Side-chain chemistry of a minibinder against a DUF3718 domain

A binder for this site had to cover greasy side chains while accommodating the charged groups and exposed backbone around them, which are costly to take out of water without a partner. The site belongs to a DUF3718 domain-containing protein from Colwelliaceae, and the binder was a helical protein of 63 residues. All structures and binding effects described here were computed, so however reasonable they seem, they remain unmeasured predictions.

Target sequence: MKTLKALTLASITSVSLFAAFNSSAGMDPYIESALINVCKSAQSDDLGEMRSTIKGYHLNEKTVAMKVVCNGENIINFAENSGAHTTASHLEKRLGSREIVDLAQSYAVNF

Starting binder: MSEEVKEIIREAYRIFDENPEEGLEEMRKTFREFYERDPDSTEEFMIAYLDMRRKLREREAQQ

In silico complex, binder last:
């Protein structure tokens, strides 16, 4: 009977495992890494690398262009501000007439 | 996309409506389960997960 109480107390003190709420306290590490790598591939200005990276994570280029935010900038502007005009132009064409989603609706990473 | 995947996502959104953190965790677990086994569904699970994260962050920002 008393060991049950000790187990409960131990769980409470160790429940700073709320940090195990990866999805609620922070983004899932795999998804975060995927988005960071997509951002970096756009920054590289290597179209083949960027397209391979997006495809490798099974993402759609239009979704990336519309929703991904890199260091506070949408990925198209992030690429342009990095001098990566080839990749930025490609993503802009994929976005088409759709507007870039604001930060409140975006998939943001910082690195 | 299969009807099974659609139902899984719908169920996670139902859970999210009642308890956002619980719905988000369900979506995260579902994404982790499927992204290696069913690549064709991976984006839709990821989109749903990230959409739930955005909605939760919007609620917190409005407080």

At the start, the binder's second helix faced target D28, Y30 and I31, and the following loop touched target H58. Its third helix ran from target L59 and N60, across I31, L35 and M27, to the stretch around Y107. Each trial mutated the best design so far, called the baseline, and was compared with it.

The first trial, R28Y in the second helix, was predicted to bind worse. Binder R28 had rested against target D28 and formed a salt bridge with it. Tyrosine cannot supply the positive charge, a plausible cause of the setback, although the variant had no reliable pose in which to check this.

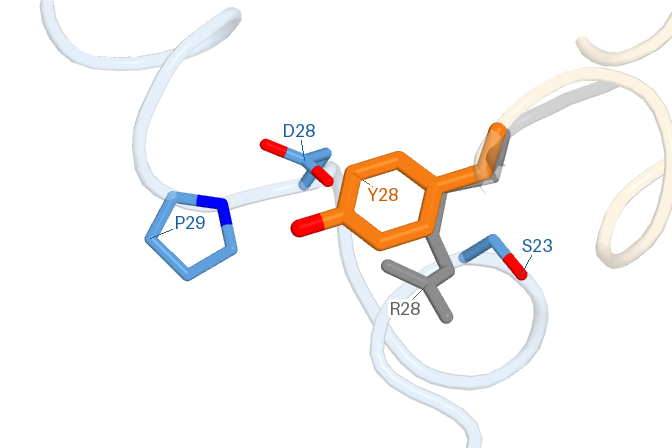
Binder R28Y overlaid on the earlier pose near target S23, D28 and P29, with the old side chain gray, the new one orange and target residues blue. Throughout, dashed lines are the polar contacts of just the one model drawn; the discussion ignores those that don't recur across predictions.

With E25Y, in the same helix, the modelled interaction got weaker. Binder E25 had made no lasting contact with the target, and the tyrosine variant could not be placed with confidence. The contacts left this result unexplained.

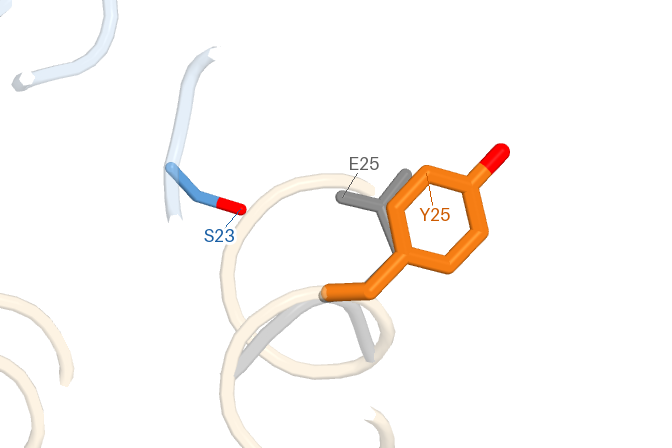
Binder E25Y overlaid on the earlier pose near target S23.

D51I, in the third helix, was predicted to be harmful. Binder D51 had only grazed target Y107. A nonpolar side chain might seem a natural neighbor for that ring, but no dependable pose emerged to show what the isoleucine did.

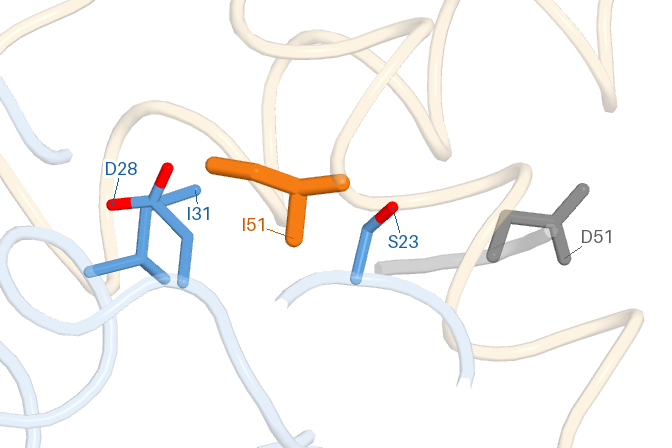
Binder D51I overlaid on the earlier pose, with target S23, D28 and I31.

The next trial paired I47W with R54K, both in the third helix, and the modelled interaction became far stronger. Binder I47 had scarcely reached target T63 and Y107, whereas the broad tryptophan ring lay against both and against K67. Binder R54 had leaned on target A104 and Q105; the lysine instead hydrogen-bonded to the backbone of L103 and S106 and packed against Y107. The pose shifted, and binder E43 gained contact with target T63. Fuller packing and new backbone bonds could both have helped, so neither mutation earned sole credit. Both entered the baseline.

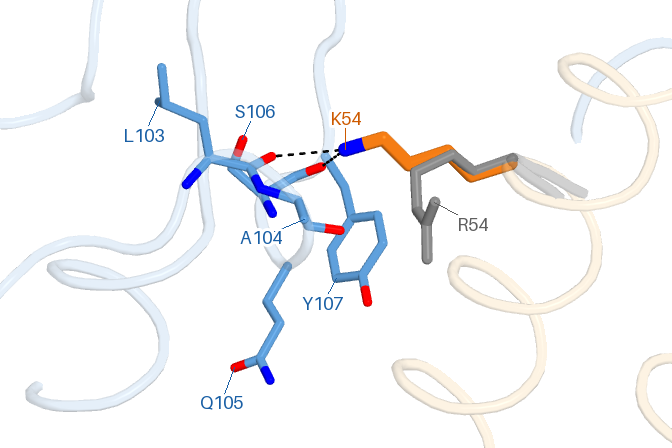
Binder R54K beside target L103, A104, Q105, S106 and Y107, with the old binder overlaid on the new pose.

L50D, in the middle of the third helix, was predicted to be severely damaging. Binder L50 had nestled among target M27, I31, L35 and Y107. The variant gave no trustworthy pose, but an aspartate there would presumably give up that hydrophobic packing and bury an unpaired charge.

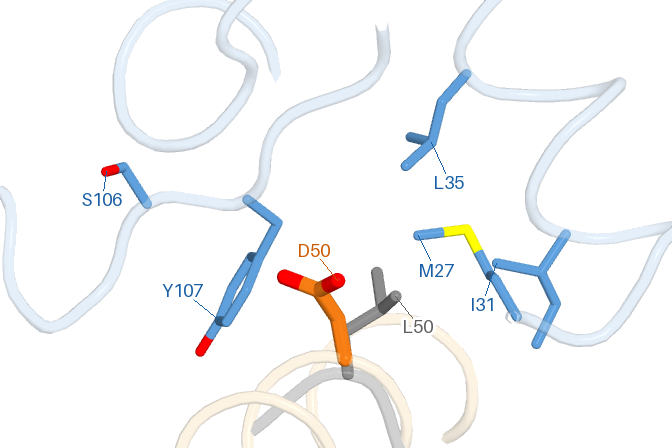
Binder L50D overlaid on the earlier pose among target M27, I31, L35, S106 and Y107.

V5A and W47F together were predicted to bind far worse. Binder position 5, in the first helix, had no steady target contact with either side chain. The smaller ring at 47 kept target T63 and Y107 but lost K67. The pose also moved, rearranging the contacts around target D28: binder R32 lost its salt bridge, R28 lost its packing, and Y49 traded its backbone hydrogen bond for one to the side chain. This trial could not divide the blame between the mutations.

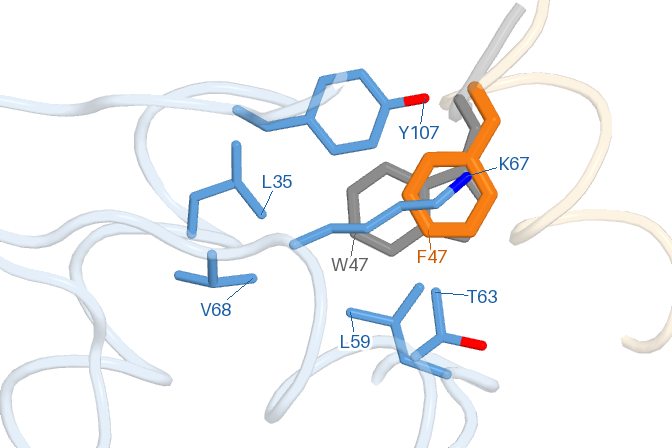
Binder W47F with target L35, L59, T63, K67, V68 and Y107.

Combining P39A, in the loop before the third helix, with E60D, near that helix's end, was predicted to be harmless. Alanine touched target H58 as proline had. The shorter acid at 60 lost its contact with target N22, and binder E43 came away from T63, suggesting that those contacts mattered little. With no gain, the pair was left behind.

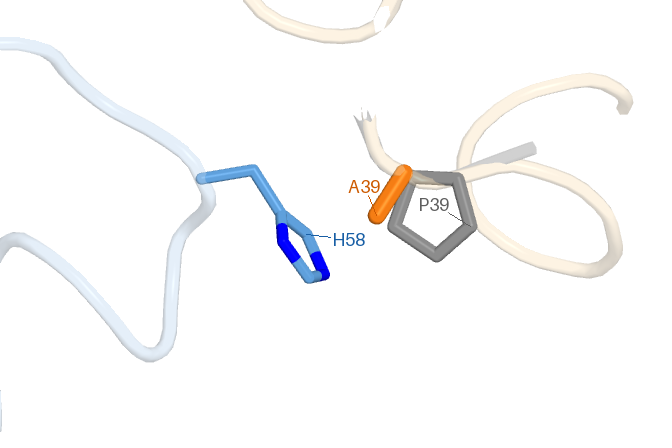
Binder P39A beside target H58.

The modelled interaction got stronger with M46F, in the third helix. Binder M46 had lain against target I31 and L59; phenylalanine kept both and reached A34 and L35, probably filling this nonpolar patch more completely. As the pose adjusted, binder W47 gained target L59 and V68, and binder K54 gained a hydrogen bond to Q105 while losing the one to the L103 backbone. Binder E43 lost its hold on target T63. F46 joined the baseline.

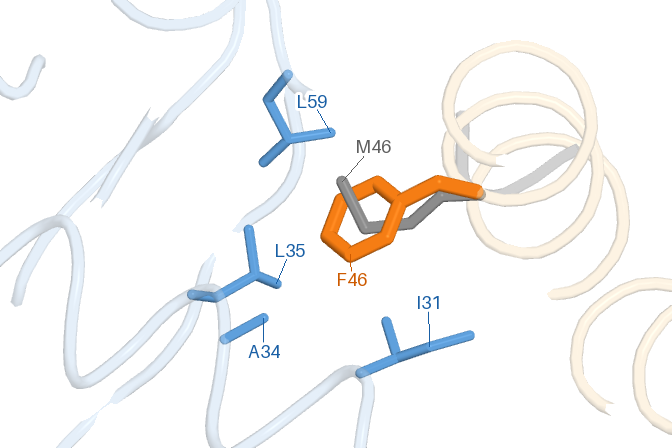
Binder M46F with target I31, A34, L35 and L59.

K54Q was predicted to be tolerated, with no real change in binding. Glutamine lost the lysine's hydrogen bonds to target Q105 and the S106 backbone but still packed against Y107, while binder D40 gained a hydrogen bond to target H58. A positive charge at 54 therefore seemed dispensable, though the baseline kept lysine.

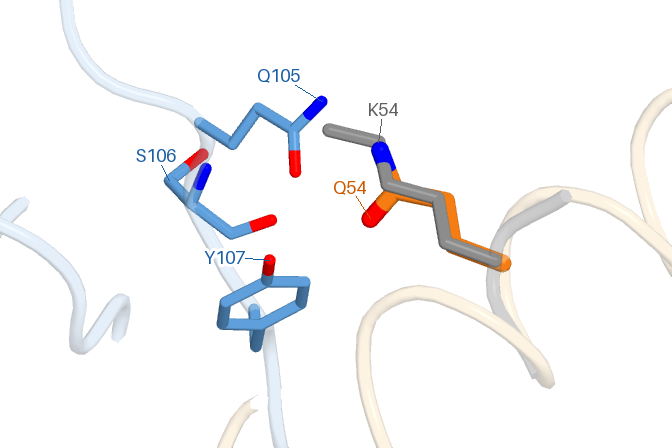
Binder K54Q beside target Q105, S106 and Y107.

Y49N, also in the third helix, made the modelled interaction much weaker. Binder Y49 had packed against target D28 and I31 while hydrogen-bonding to the D28 backbone. Asparagine retained only I31, apparently too short to do both jobs. Binder K54 also lost target Y107, and a new contact between binder R53 and target G26 did not make up the difference.

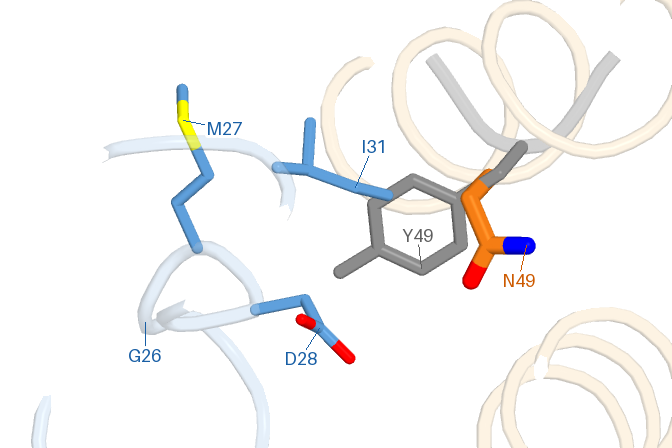
Binder Y49N with target G26, M27, D28 and I31.

The charge reversal E43R, early in the third helix, was predicted to bind worse. Binder E43 had lain along target L59 and N60 and hydrogen-bonded to the N60 backbone. Arginine kept L59 but bonded to the H58 backbone instead. Binder W47 exchanged target K67 and V68 for V64, and binder K54 lost its bond to Q105. Glutamate can accept a hydrogen bond from a backbone amide and arginine's side chain cannot, which may be why the original held this region better.

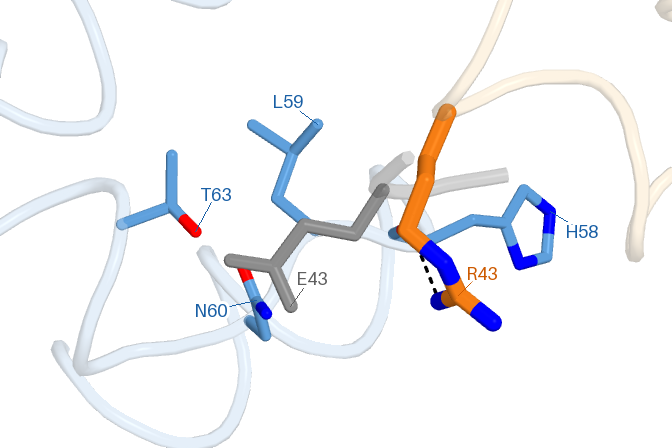
Binder E43R with target H58, L59, N60 and T63.

K54M was predicted to be harmful. Methionine rested on target A104 and Q105, giving up the lysine's hydrogen bonds and its packing against Y107, while binder W47 picked up target V64. Glutamine had lost the same hydrogen bonds without penalty, so the likelier cause was the departure from Y107 or the loss of a polar tip.

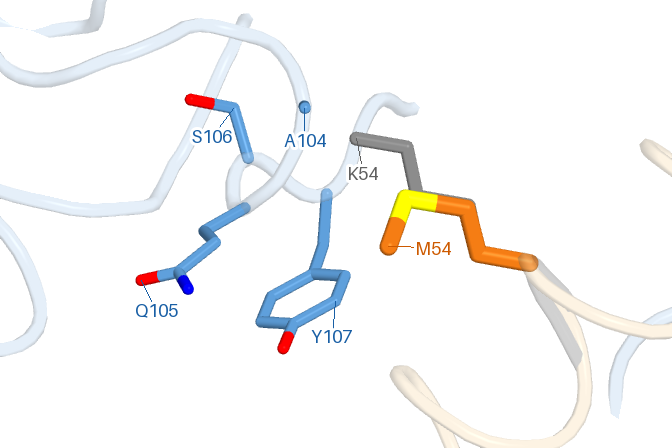
Binder K54M near target A104, Q105, S106 and Y107, with the old binder overlaid on the new pose.

Y35L, late in the second helix, was predicted to be highly advantageous. In the baseline, binder Y35 had hydrogen-bonded to target Y30 and packed against Y30 and H58. Leucine kept only the packing on Y30, so the contacts did not account for the gain. A compact, helix-favoring side chain may simply have fitted more comfortably. The baseline now carried leucine at 35.

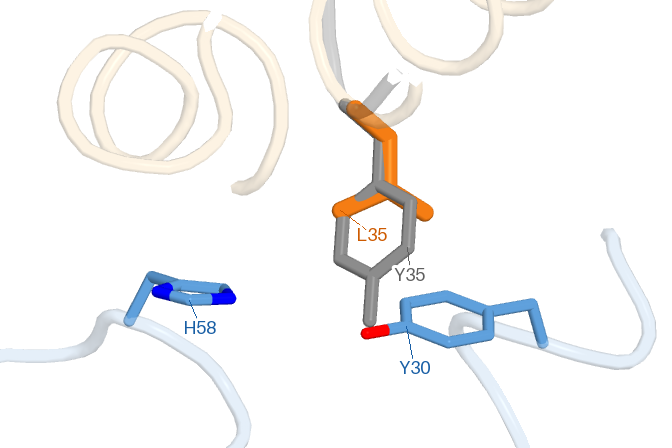
Binder Y35L near target Y30 and H58, with the old binder overlaid on the new pose.

T42S, at the start of the third helix, left the modelled interaction about as strong as before. Threonine and serine each just brushed target H58, so the missing methyl group seemed to contribute little. The baseline kept threonine.

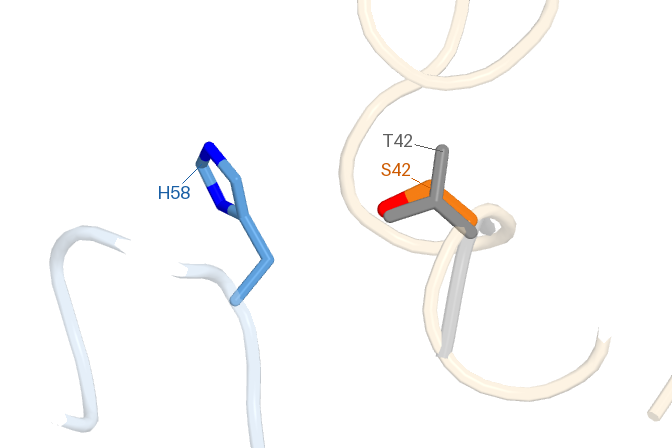
Binder T42S beside target H58.

E60Q was predicted to be harmless but brought no benefit, and it was not kept. In this baseline, neither side chain at binder position 60 held a steady contact with the target, consistent with the charge being unimportant there.

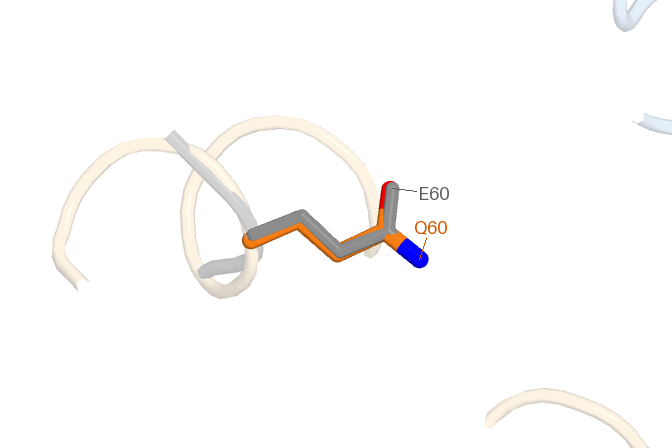
Binder E60Q with the old binder overlaid on the new pose, and no target residue near enough to draw.

A variant with V5A and the second-helix mutation R32H was predicted to bind about as well as the baseline. Position 5 again stayed clear of the target. Histidine replaced the salt bridge from binder R32 to target D28 with a hydrogen bond, and packed against D28 and Y30, apparently an even exchange. Neither mutation was carried forward.

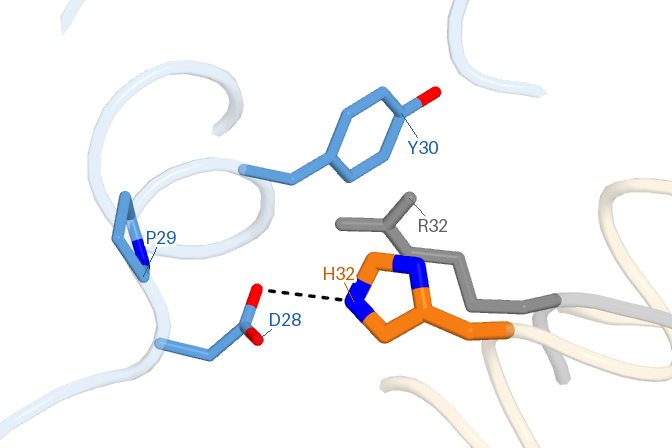
Binder R32H with target D28, P29 and Y30.

Pairing R32H with W47F was predicted to be tolerated, again without a gain. Histidine made the same contacts as in the previous trial. Phenylalanine at 47 lost target L59 and V68 but held T63, K67 and Y107. Binder E43 regained target T63, and binder K54 switched a hydrogen bond from Q105 to the L103 backbone. V5A and W47F had now each appeared in a neutral pair, so their earlier large loss may have depended on their combination, or on a baseline that lacked F46 and L35. The baseline was unchanged.

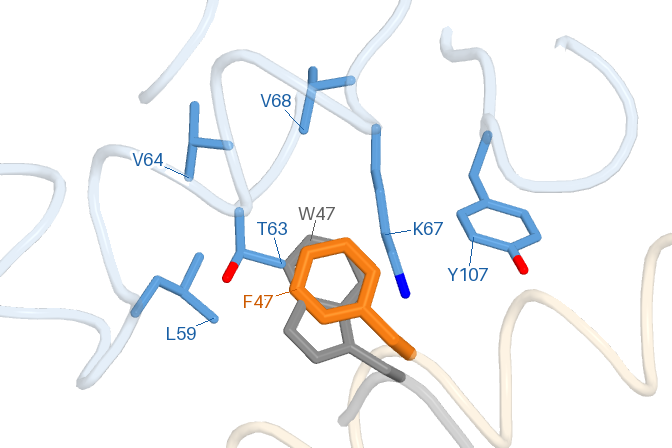
Binder W47F with target L59, T63, V64, K67, V68 and Y107.

With L35W, the modelled interaction got weaker. Binder L35 had touched only target Y30, while tryptophan also reached Y57 and H58. Both aromatic residues tried here extended to H58 and fared worse than leucine, suggesting that bulk at this spot cost more than the added contact returned.

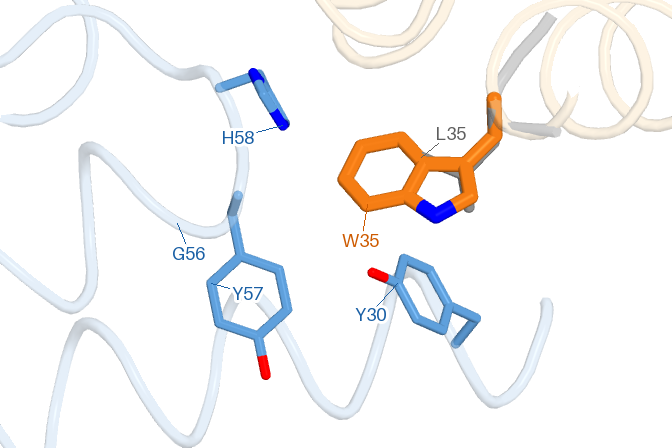
Binder L35W with target Y30, G56, Y57 and H58.

The best design overall carried Y35L, M46F, I47W and R54K. It was predicted to bind far better than the starting binder, and its interface was modelled with confidence.

Final binder: MSEEVKEIIREAYRIFDENPEEGLEEMRKTFREFLERDPDSTEEFFWAYLDMRKKLREREAQQ

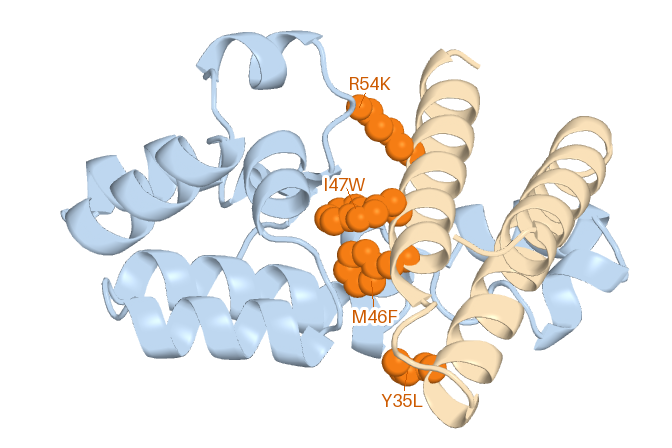
The whole final complex, with the target pale blue, the binder pale orange and the side chains that differ from the start as orange spheres.

The predictions favored a hydrophobic center on the binder's third helix: leucine at 50 against target M27, I31, L35 and Y107, phenylalanine at 46 over target I31, A34, L35 and L59, and an aromatic ring at 47 against target T63, K67 and Y107. Tryptophan was the safer ring there, since phenylalanine was tolerated in only one of its two settings. On the second helix, they favored a compact leucine at 35 against target Y30, which the untested binder F31 also covered.

Around that center, the predictions favored well-matched polar groups. Target D28 was best served by binder Y49 at its backbone and R28 at its charge, with arginine or histidine at 32. Glutamate at 43 suited the target N60 backbone, and 54 did best with a long polar residue, lysine or glutamine, lying against target Y107. Binder positions 39, 42 and 60 accepted the modest changes tried. The changes to avoid were a charge at 50, a short side chain at 49, a bulky aromatic at 35, arginine at 43, methionine at 54, tyrosine at 25 or 28, and isoleucine at 51.